The starting design is an 83-residue helical minibinder that lays its first and third helices against TsaE, a tRNA threonylcarbamoyladenosine biosynthesis protein from Chloroflexota. All structures and effects described here come from computation, and none has been measured.

Target, possibly one domain of the full protein: MKFKSNSPHETQIFGSKMGALAQNGELFLLNGQLGSGKTTLVQGFAWGAGVEGYAHSPTFILVNQYWGDVKINHVDLYRIENNNLEAHDLGFEEMLEDSVVLVEWYENAKSIFSDEHIRIEFKQGANGPDSRVIELEAVGKYYENWINKLVTEVANG

Starting design: HLSPAEQKKLQRELDQAQFDEMNSYLNKQLDIKDNPDLSKKEKREEMQKYLDKIKEFEENASDAALAVARLQFNLAKAILDSV

Helix 1 runs along a target strand and the neighbouring loops. Its R12 rests on target W67, and Q16, N23 and N27 hydrogen-bond to the target backbone at Q65, V63 and F60. Binder D31 and D34 form salt bridges with target R79. On helix 3, L71 sits against target L90, F92 and M95, N74 bonds to the backbone of target D89 and L90, and I79 meets target I80. Each round makes several substitutions in the best design so far, the incumbent, and is judged against it.

Round 1 makes A64E+R70K+A78I, and predicted binding is essentially unchanged. Binder I78 reaches target L85 and L90, whereas alanine lay against H88. Binder K70 keeps the salt bridge to target E94 but loses arginine's packing there, and the new glutamate only grazes the target. Small gains and losses may cancel. The starting design remains the incumbent.

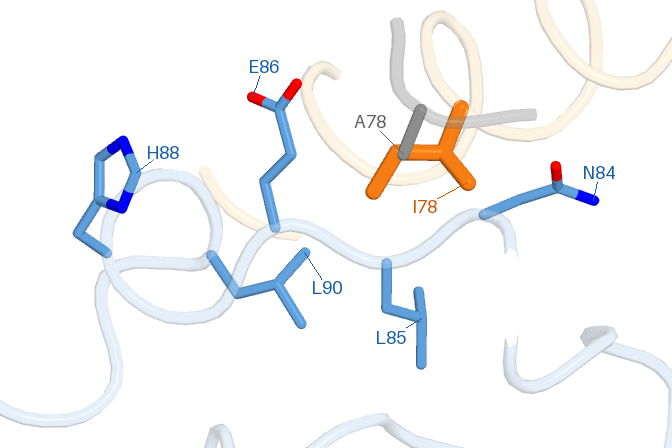
A78I beside target N84, L85, H88 and L90, with the old side chain gray, the new one orange and the target's residues blue. These views use one predicted model apiece and draw its polar contacts as dashes; the description keeps to bonds found in a majority of the models.

Round 2, Q29M+Q72Y+N74K+I79L, is predicted to impair binding. Binder Y72 adds packing against target L62 and V63, and K74 keeps the backbone bond to target D89 but not to L90. Binder M29 makes no lasting contact. Leucine at 79 loses target I80, and the salt bridge from binder D34 also goes. These losses may outweigh the tyrosine's new contacts, and the set is dropped.

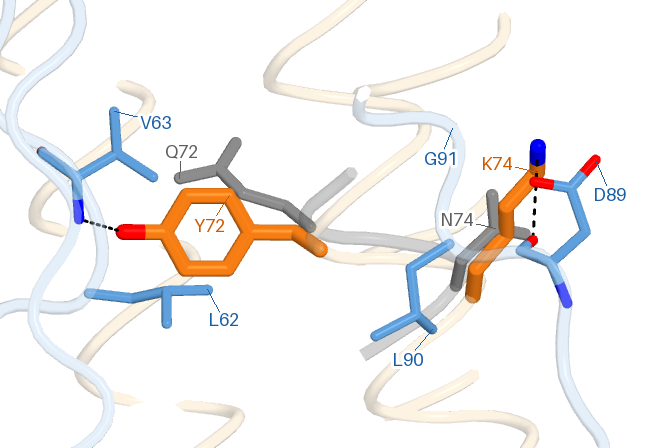
N74K and Q72Y with target L62, V63, D89 and L90.

With D20F+A64E+N74K+A78I in round 3, predicted binding is improved. On helix 1, F20 lies against target S57, replacing an aspartate that hardly reached the target. On helix 3, E64 now hydrogen-bonds to target Q65 and W67, K74 holds target D89 and L90, and I78 fits against target N84, L85 and H88. The larger nonpolar side chains plausibly cover more surface. Only D20F has not been tried before, but the combination is also new, so it cannot take sole credit. All four are carried forward in the new incumbent.

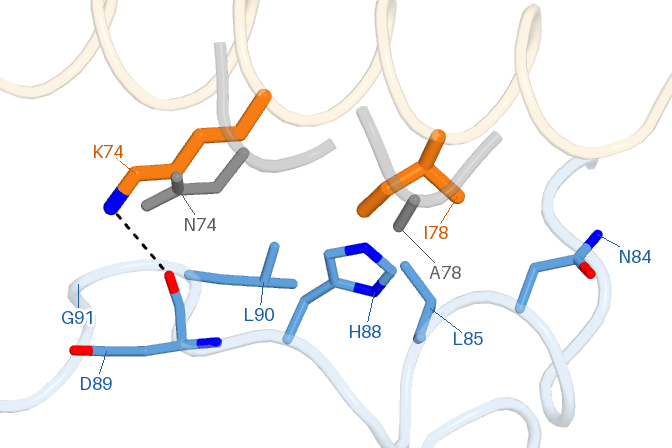
N74K and A78I with target N84, L85, H88, D89 and L90.

Round 4 tries R12L+F20Q+K33R, and predicted binding is much weaker. Binder L12 still meets target W67, but Q20 trades the ring's packing against target S57 for a hydrogen bond to N64. Binder R33 bonds to the backbone of target R79, giving up lysine's salt bridge to E81. Exposed hydrogen bonds compete with water and may repay little of what is lost. The incumbent stands.

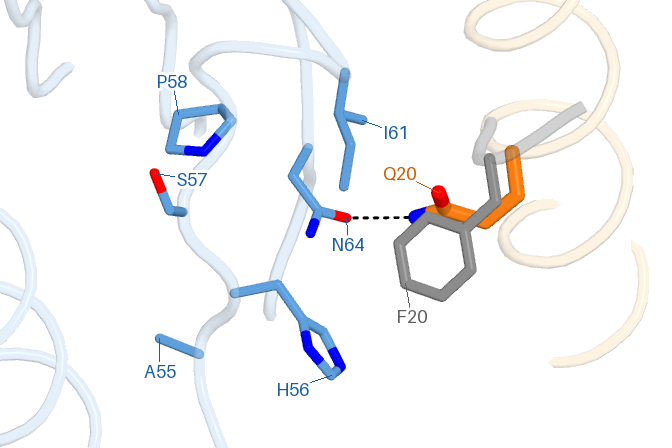
F20Q near target S57, I61 and N64.

L26W+E64Q+A65R+K74S, in round 5, greatly reduces predicted binding. Binder W26 extends to target I80, and R65 bonds to target Q65. However, binder Q64 loses glutamate's bonds to target Q65 and W67, and S74, probably too short, loses the target D89 backbone and scarcely reaches L90. Helix 3 thus gives up attachments at two separate places, and nothing is kept.

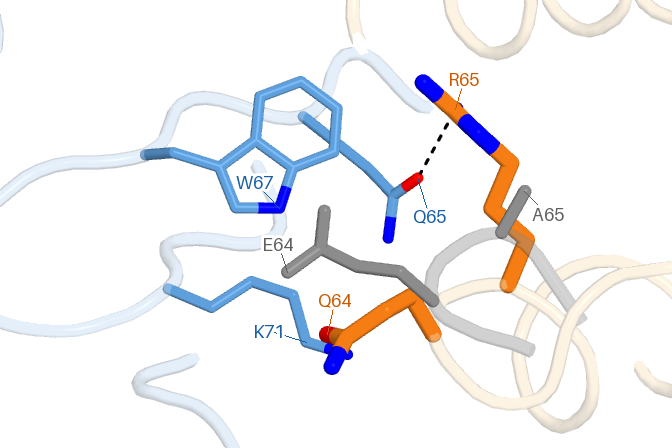
E64Q and A65R facing target Q65, W67 and K71.

Round 6 brings D15E+N23H+S82D, for which predicted binding is far weaker. Binder H23 engages the target loop from F60 to L62 but loses asparagine's bond to the V63 backbone. Binder D82 bonds to target N83, while E15 stays clear. Elsewhere, binder Q16 leaves target W67 and binder K33 leaves target E81. The ring may disturb the seating of helix 1, though the contacts alone do not explain so large a drop. The set is discarded.

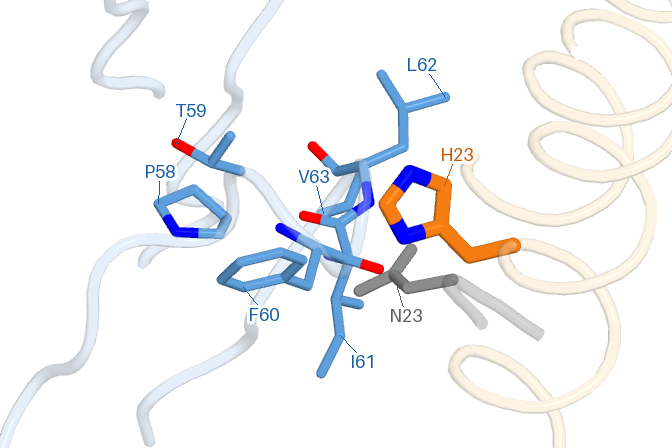
N23H against target F60, I61, L62 and V63.

Round 7, F20L+L26V+L30P+E64F, is predicted to impair binding severely. Binder L20 and P30 lose the contacts their predecessors made, V26 moves from target L62 to I61, and F64 lies against target W67 and K71. The whole binder shifts, and its N27 loses bonds to target F60 and R79. Proline lacks the backbone NH that a helix needs, making L30P a likely contributor. The incumbent is retained.

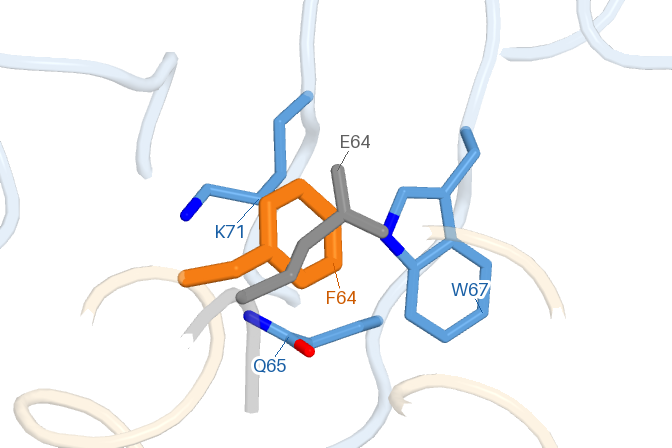
E64F beside target Q65, W67 and K71.

After Q16T+N23I+K74V in round 8, predicted binding is sharply reduced. The binder can no longer be placed reliably, so there are no new contacts to read. In the incumbent, these positions engage target W67, the V63 backbone and the D89 backbone. Isoleucine and valine side chains cannot hydrogen-bond, and all three replacements are beta-branched, which helices tend to disfavour. Either could matter, and none is adopted.

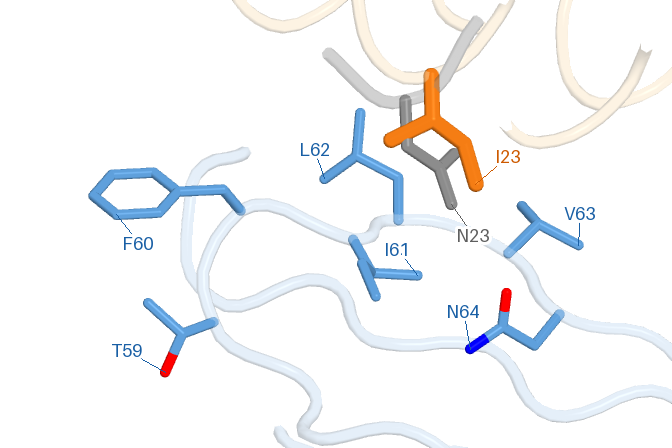
N23I with the target segment from T59 to N64.

Round 9 makes F20Y+E64A+L71F+S82L, and predicted binding is much weaker. Binder Y20 meets target I61 instead of S57, A64 loses glutamate's hydrogen bonds, and L82 touches target N82. Binder F71 stays in the hydrophobic patch of target V75, L90, F92 and M95 but loses V63, suggesting that a flat ring fits less well than leucine. The incumbent stays.

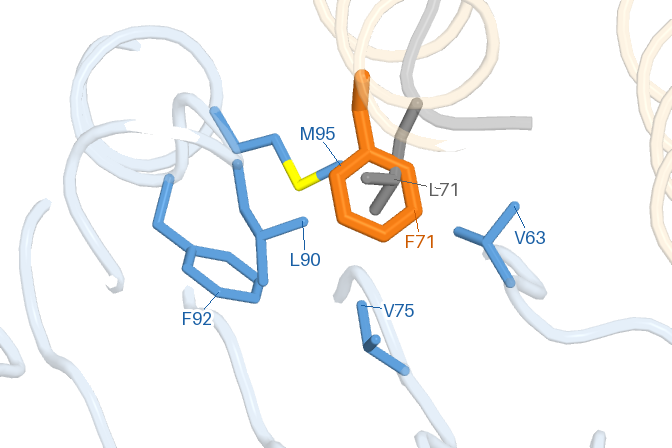
L71F among target V63, V75, L90, F92 and M95.

D31V+K33A+A65S+Q72S, in round 10, is predicted to impair binding. The first two remove the binder's salt bridges from these positions to target R79 and E81, with nothing in their place. Binder S72 largely withdraws from target V63, and S65 remains marginal. Lost charge pairing is a plausible cause, and the set is dropped.

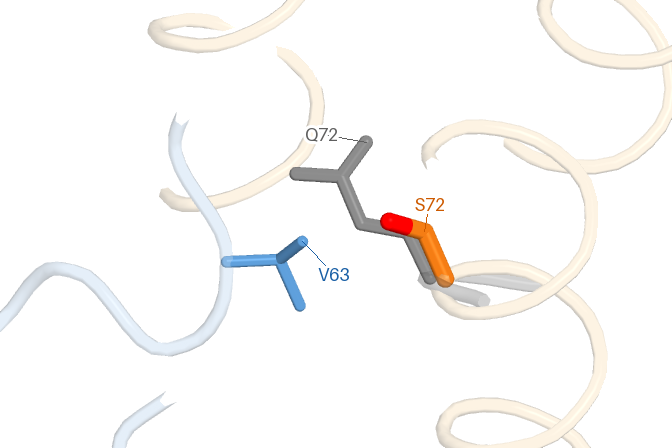
Q72S next to target V63.

Round 11 tries Q16E+V68A+I79P, and predicted binding is greatly reduced. No dependable bound arrangement emerges. The substitutions put a charge where the binder met target W67, trim a contact with target V63 and Q65, and place proline where helix 3 met target I80. Proline may distort that helix, but the effects cannot be separated. None is carried forward.

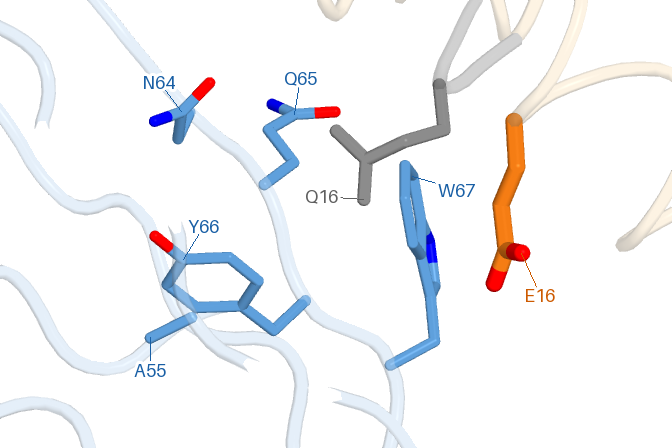
Q16E near target N64, Q65 and W67.

For D31S+K74R+I79A in round 12, predicted binding is weaker. Binder R74 bonds to the backbone of both target D89 and L90, an apparent gain. But binder S31 loses the salt bridge to target R79, and A79 no longer reaches target I80. Shortening these two side chains probably costs more than arginine could return, and the incumbent holds.

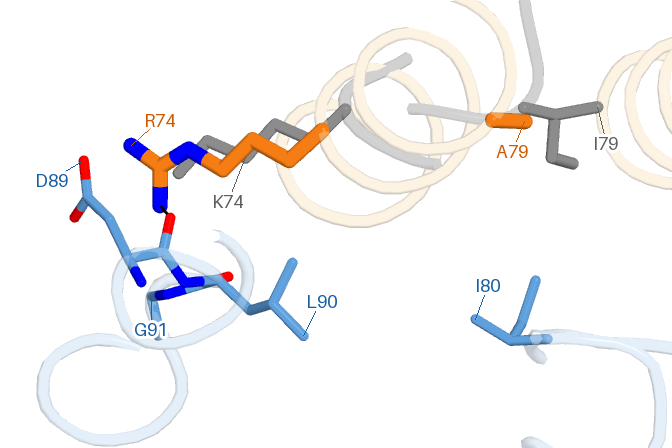
K74R and I79A with target I80, D89 and L90.

Round 13, F19E+K33L+Q72E+I79V, reduces predicted binding. Binder E19 bonds to the target Q65 backbone but gives up the ring's contact with W67. Binder L33 cannot pair with target E81, E72 still meets target V63, and V79 only brushes target I80. Leucine, alanine and valine at binder position 79 have each weakened that contact, suggesting that both length and branching matter. These substitutions are set aside.

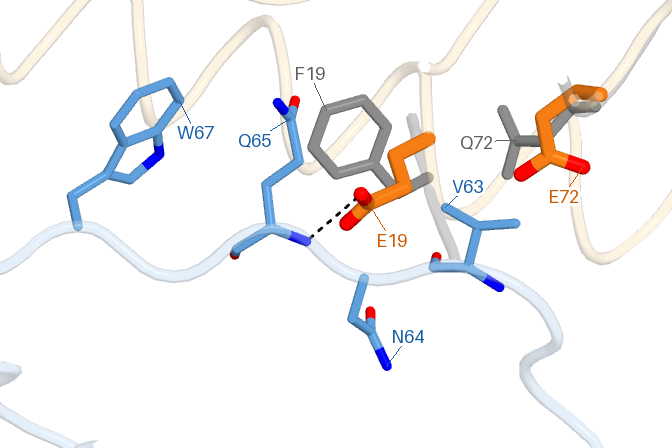
F19E and Q72E along target V63, N64, Q65 and W67.

Round 14 makes R12V+N23L+L71F+I78V, leaving predicted binding far weaker. Binder V12 loses target W67, L23 cannot make asparagine's bond to the target V63 backbone, and V78 retains only target L85. Binder F71 reaches target I112 but loses V63 and V75. As in earlier rounds, replacing binder N23 or L71 accompanies a large drop, though neither is tested alone. The incumbent remains.

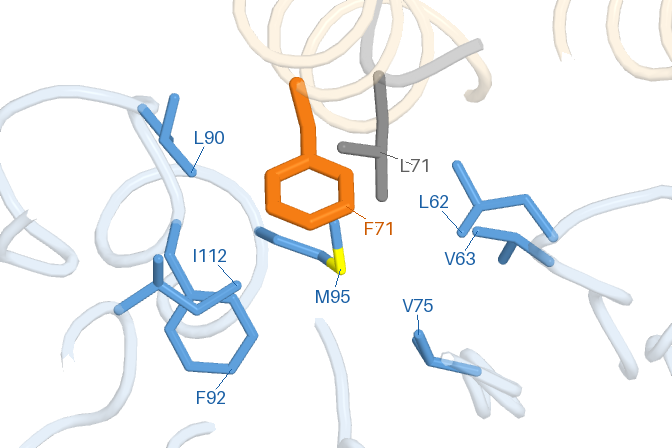
L71F with target V63, V75, L90, F92, M95 and I112.

With R12Y+Q16N+K74R in round 15, predicted binding is reduced. Binder Y12 spreads over target Q65, Y66 and W67, N16 bonds to the Q65 backbone in place of glutamine's packing against W67, and R74 again bonds to target D89 and L90. Binder E64 and V68 lose their contacts with target Q65. The interface looks well connected, and its contacts do not clearly explain the outcome. The set is not kept.

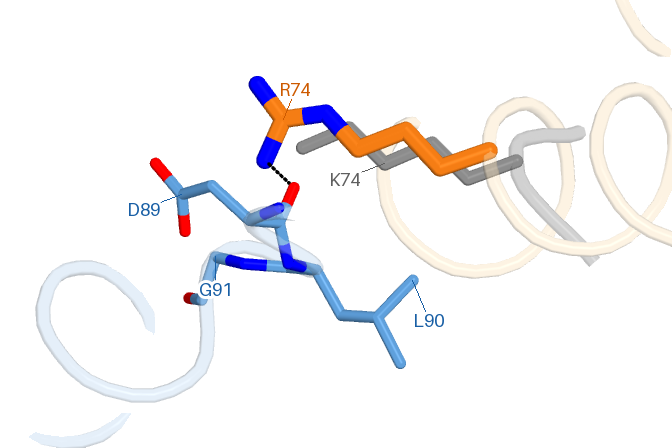
K74R beside target D89, L90 and G91.

Round 16, L14T+A67L+V68A, is predicted to improve binding. Binder L67 lies against target E94 and M95, where alanine made only a glancing contact with M95. Binder A68 lets go of target V63 but keeps Q65, and T14 stays outside the interface. Leucine plausibly extends the hydrophobic patch around binder L71, perhaps accommodated by its smaller neighbour. V68A also appeared in round 11, so it is evidently tolerable in different company. All three are carried forward.

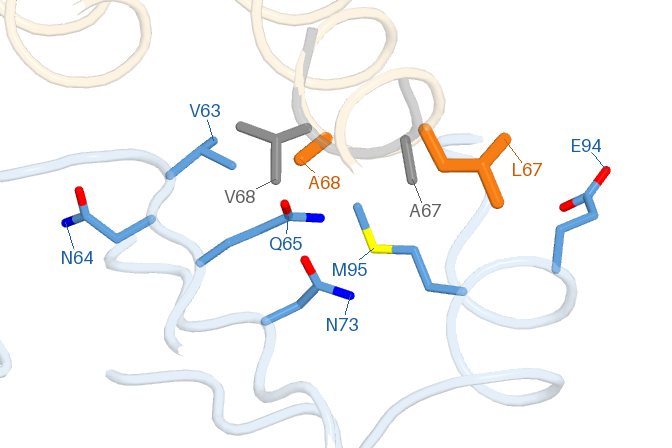
V68A and A67L with target V63, Q65, E94 and M95.

This design is the best overall, carrying L14T+D20F+A64E+A67L+V68A+N74K+A78I. Its interface is modelled with confidence, and its predicted binding is much stronger than that of the starting design.

Final design: HLSPAEQKKLQRETDQAQFFEMNSYLNKQLDIKDNPDLSKKEKREEMQKYLDKIKEFEENASDEALLAARLQFKLAKIILDSV

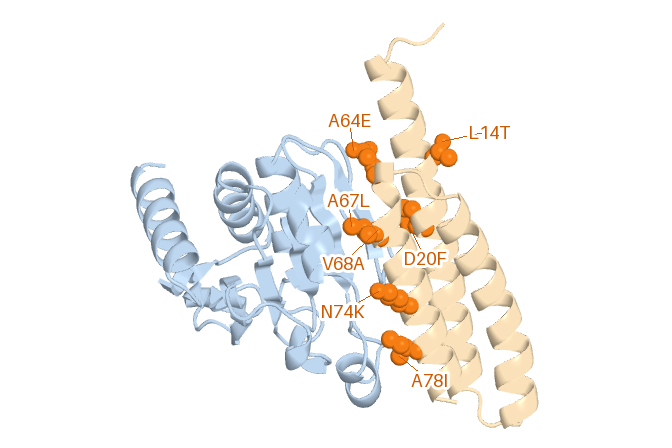
The whole final complex, with the target pale blue, the binder pale orange and side chains that differ from the start shown as orange spheres.

The predictions favour a binder that combines close nonpolar packing with hydrogen bonds to the target's exposed backbone, although no substitution is tested in isolation. On helix 3, they favour leucines at 67 and 71 over the target patch around M95, with room for alanine at 68, and isoleucines at 78 and 79 against target L85 and I80. Flanking these, binder E64 meets the target strand near Q65, and K74 reaches the target D89 backbone.

On helix 1, they favour R12 and Q16 beside target W67, phenylalanines at 19 and 20 against target Q65 and S57, and leucines at 26 and 30 against target L62 and R79. Binder N23 and N27 supply compact amides for the target backbone at V63 and F60. Binder D31 and D34 complement target R79, and binder K33 complements target E81.

The predictions argue against prolines in these helices, bulky or nonpolar replacements for binder N23, an aromatic ring at binder position 71, shortening binder I79, and removing the charge pairs. New contacts alone are a poor guide, since many designs gain them while their predicted binding weakens.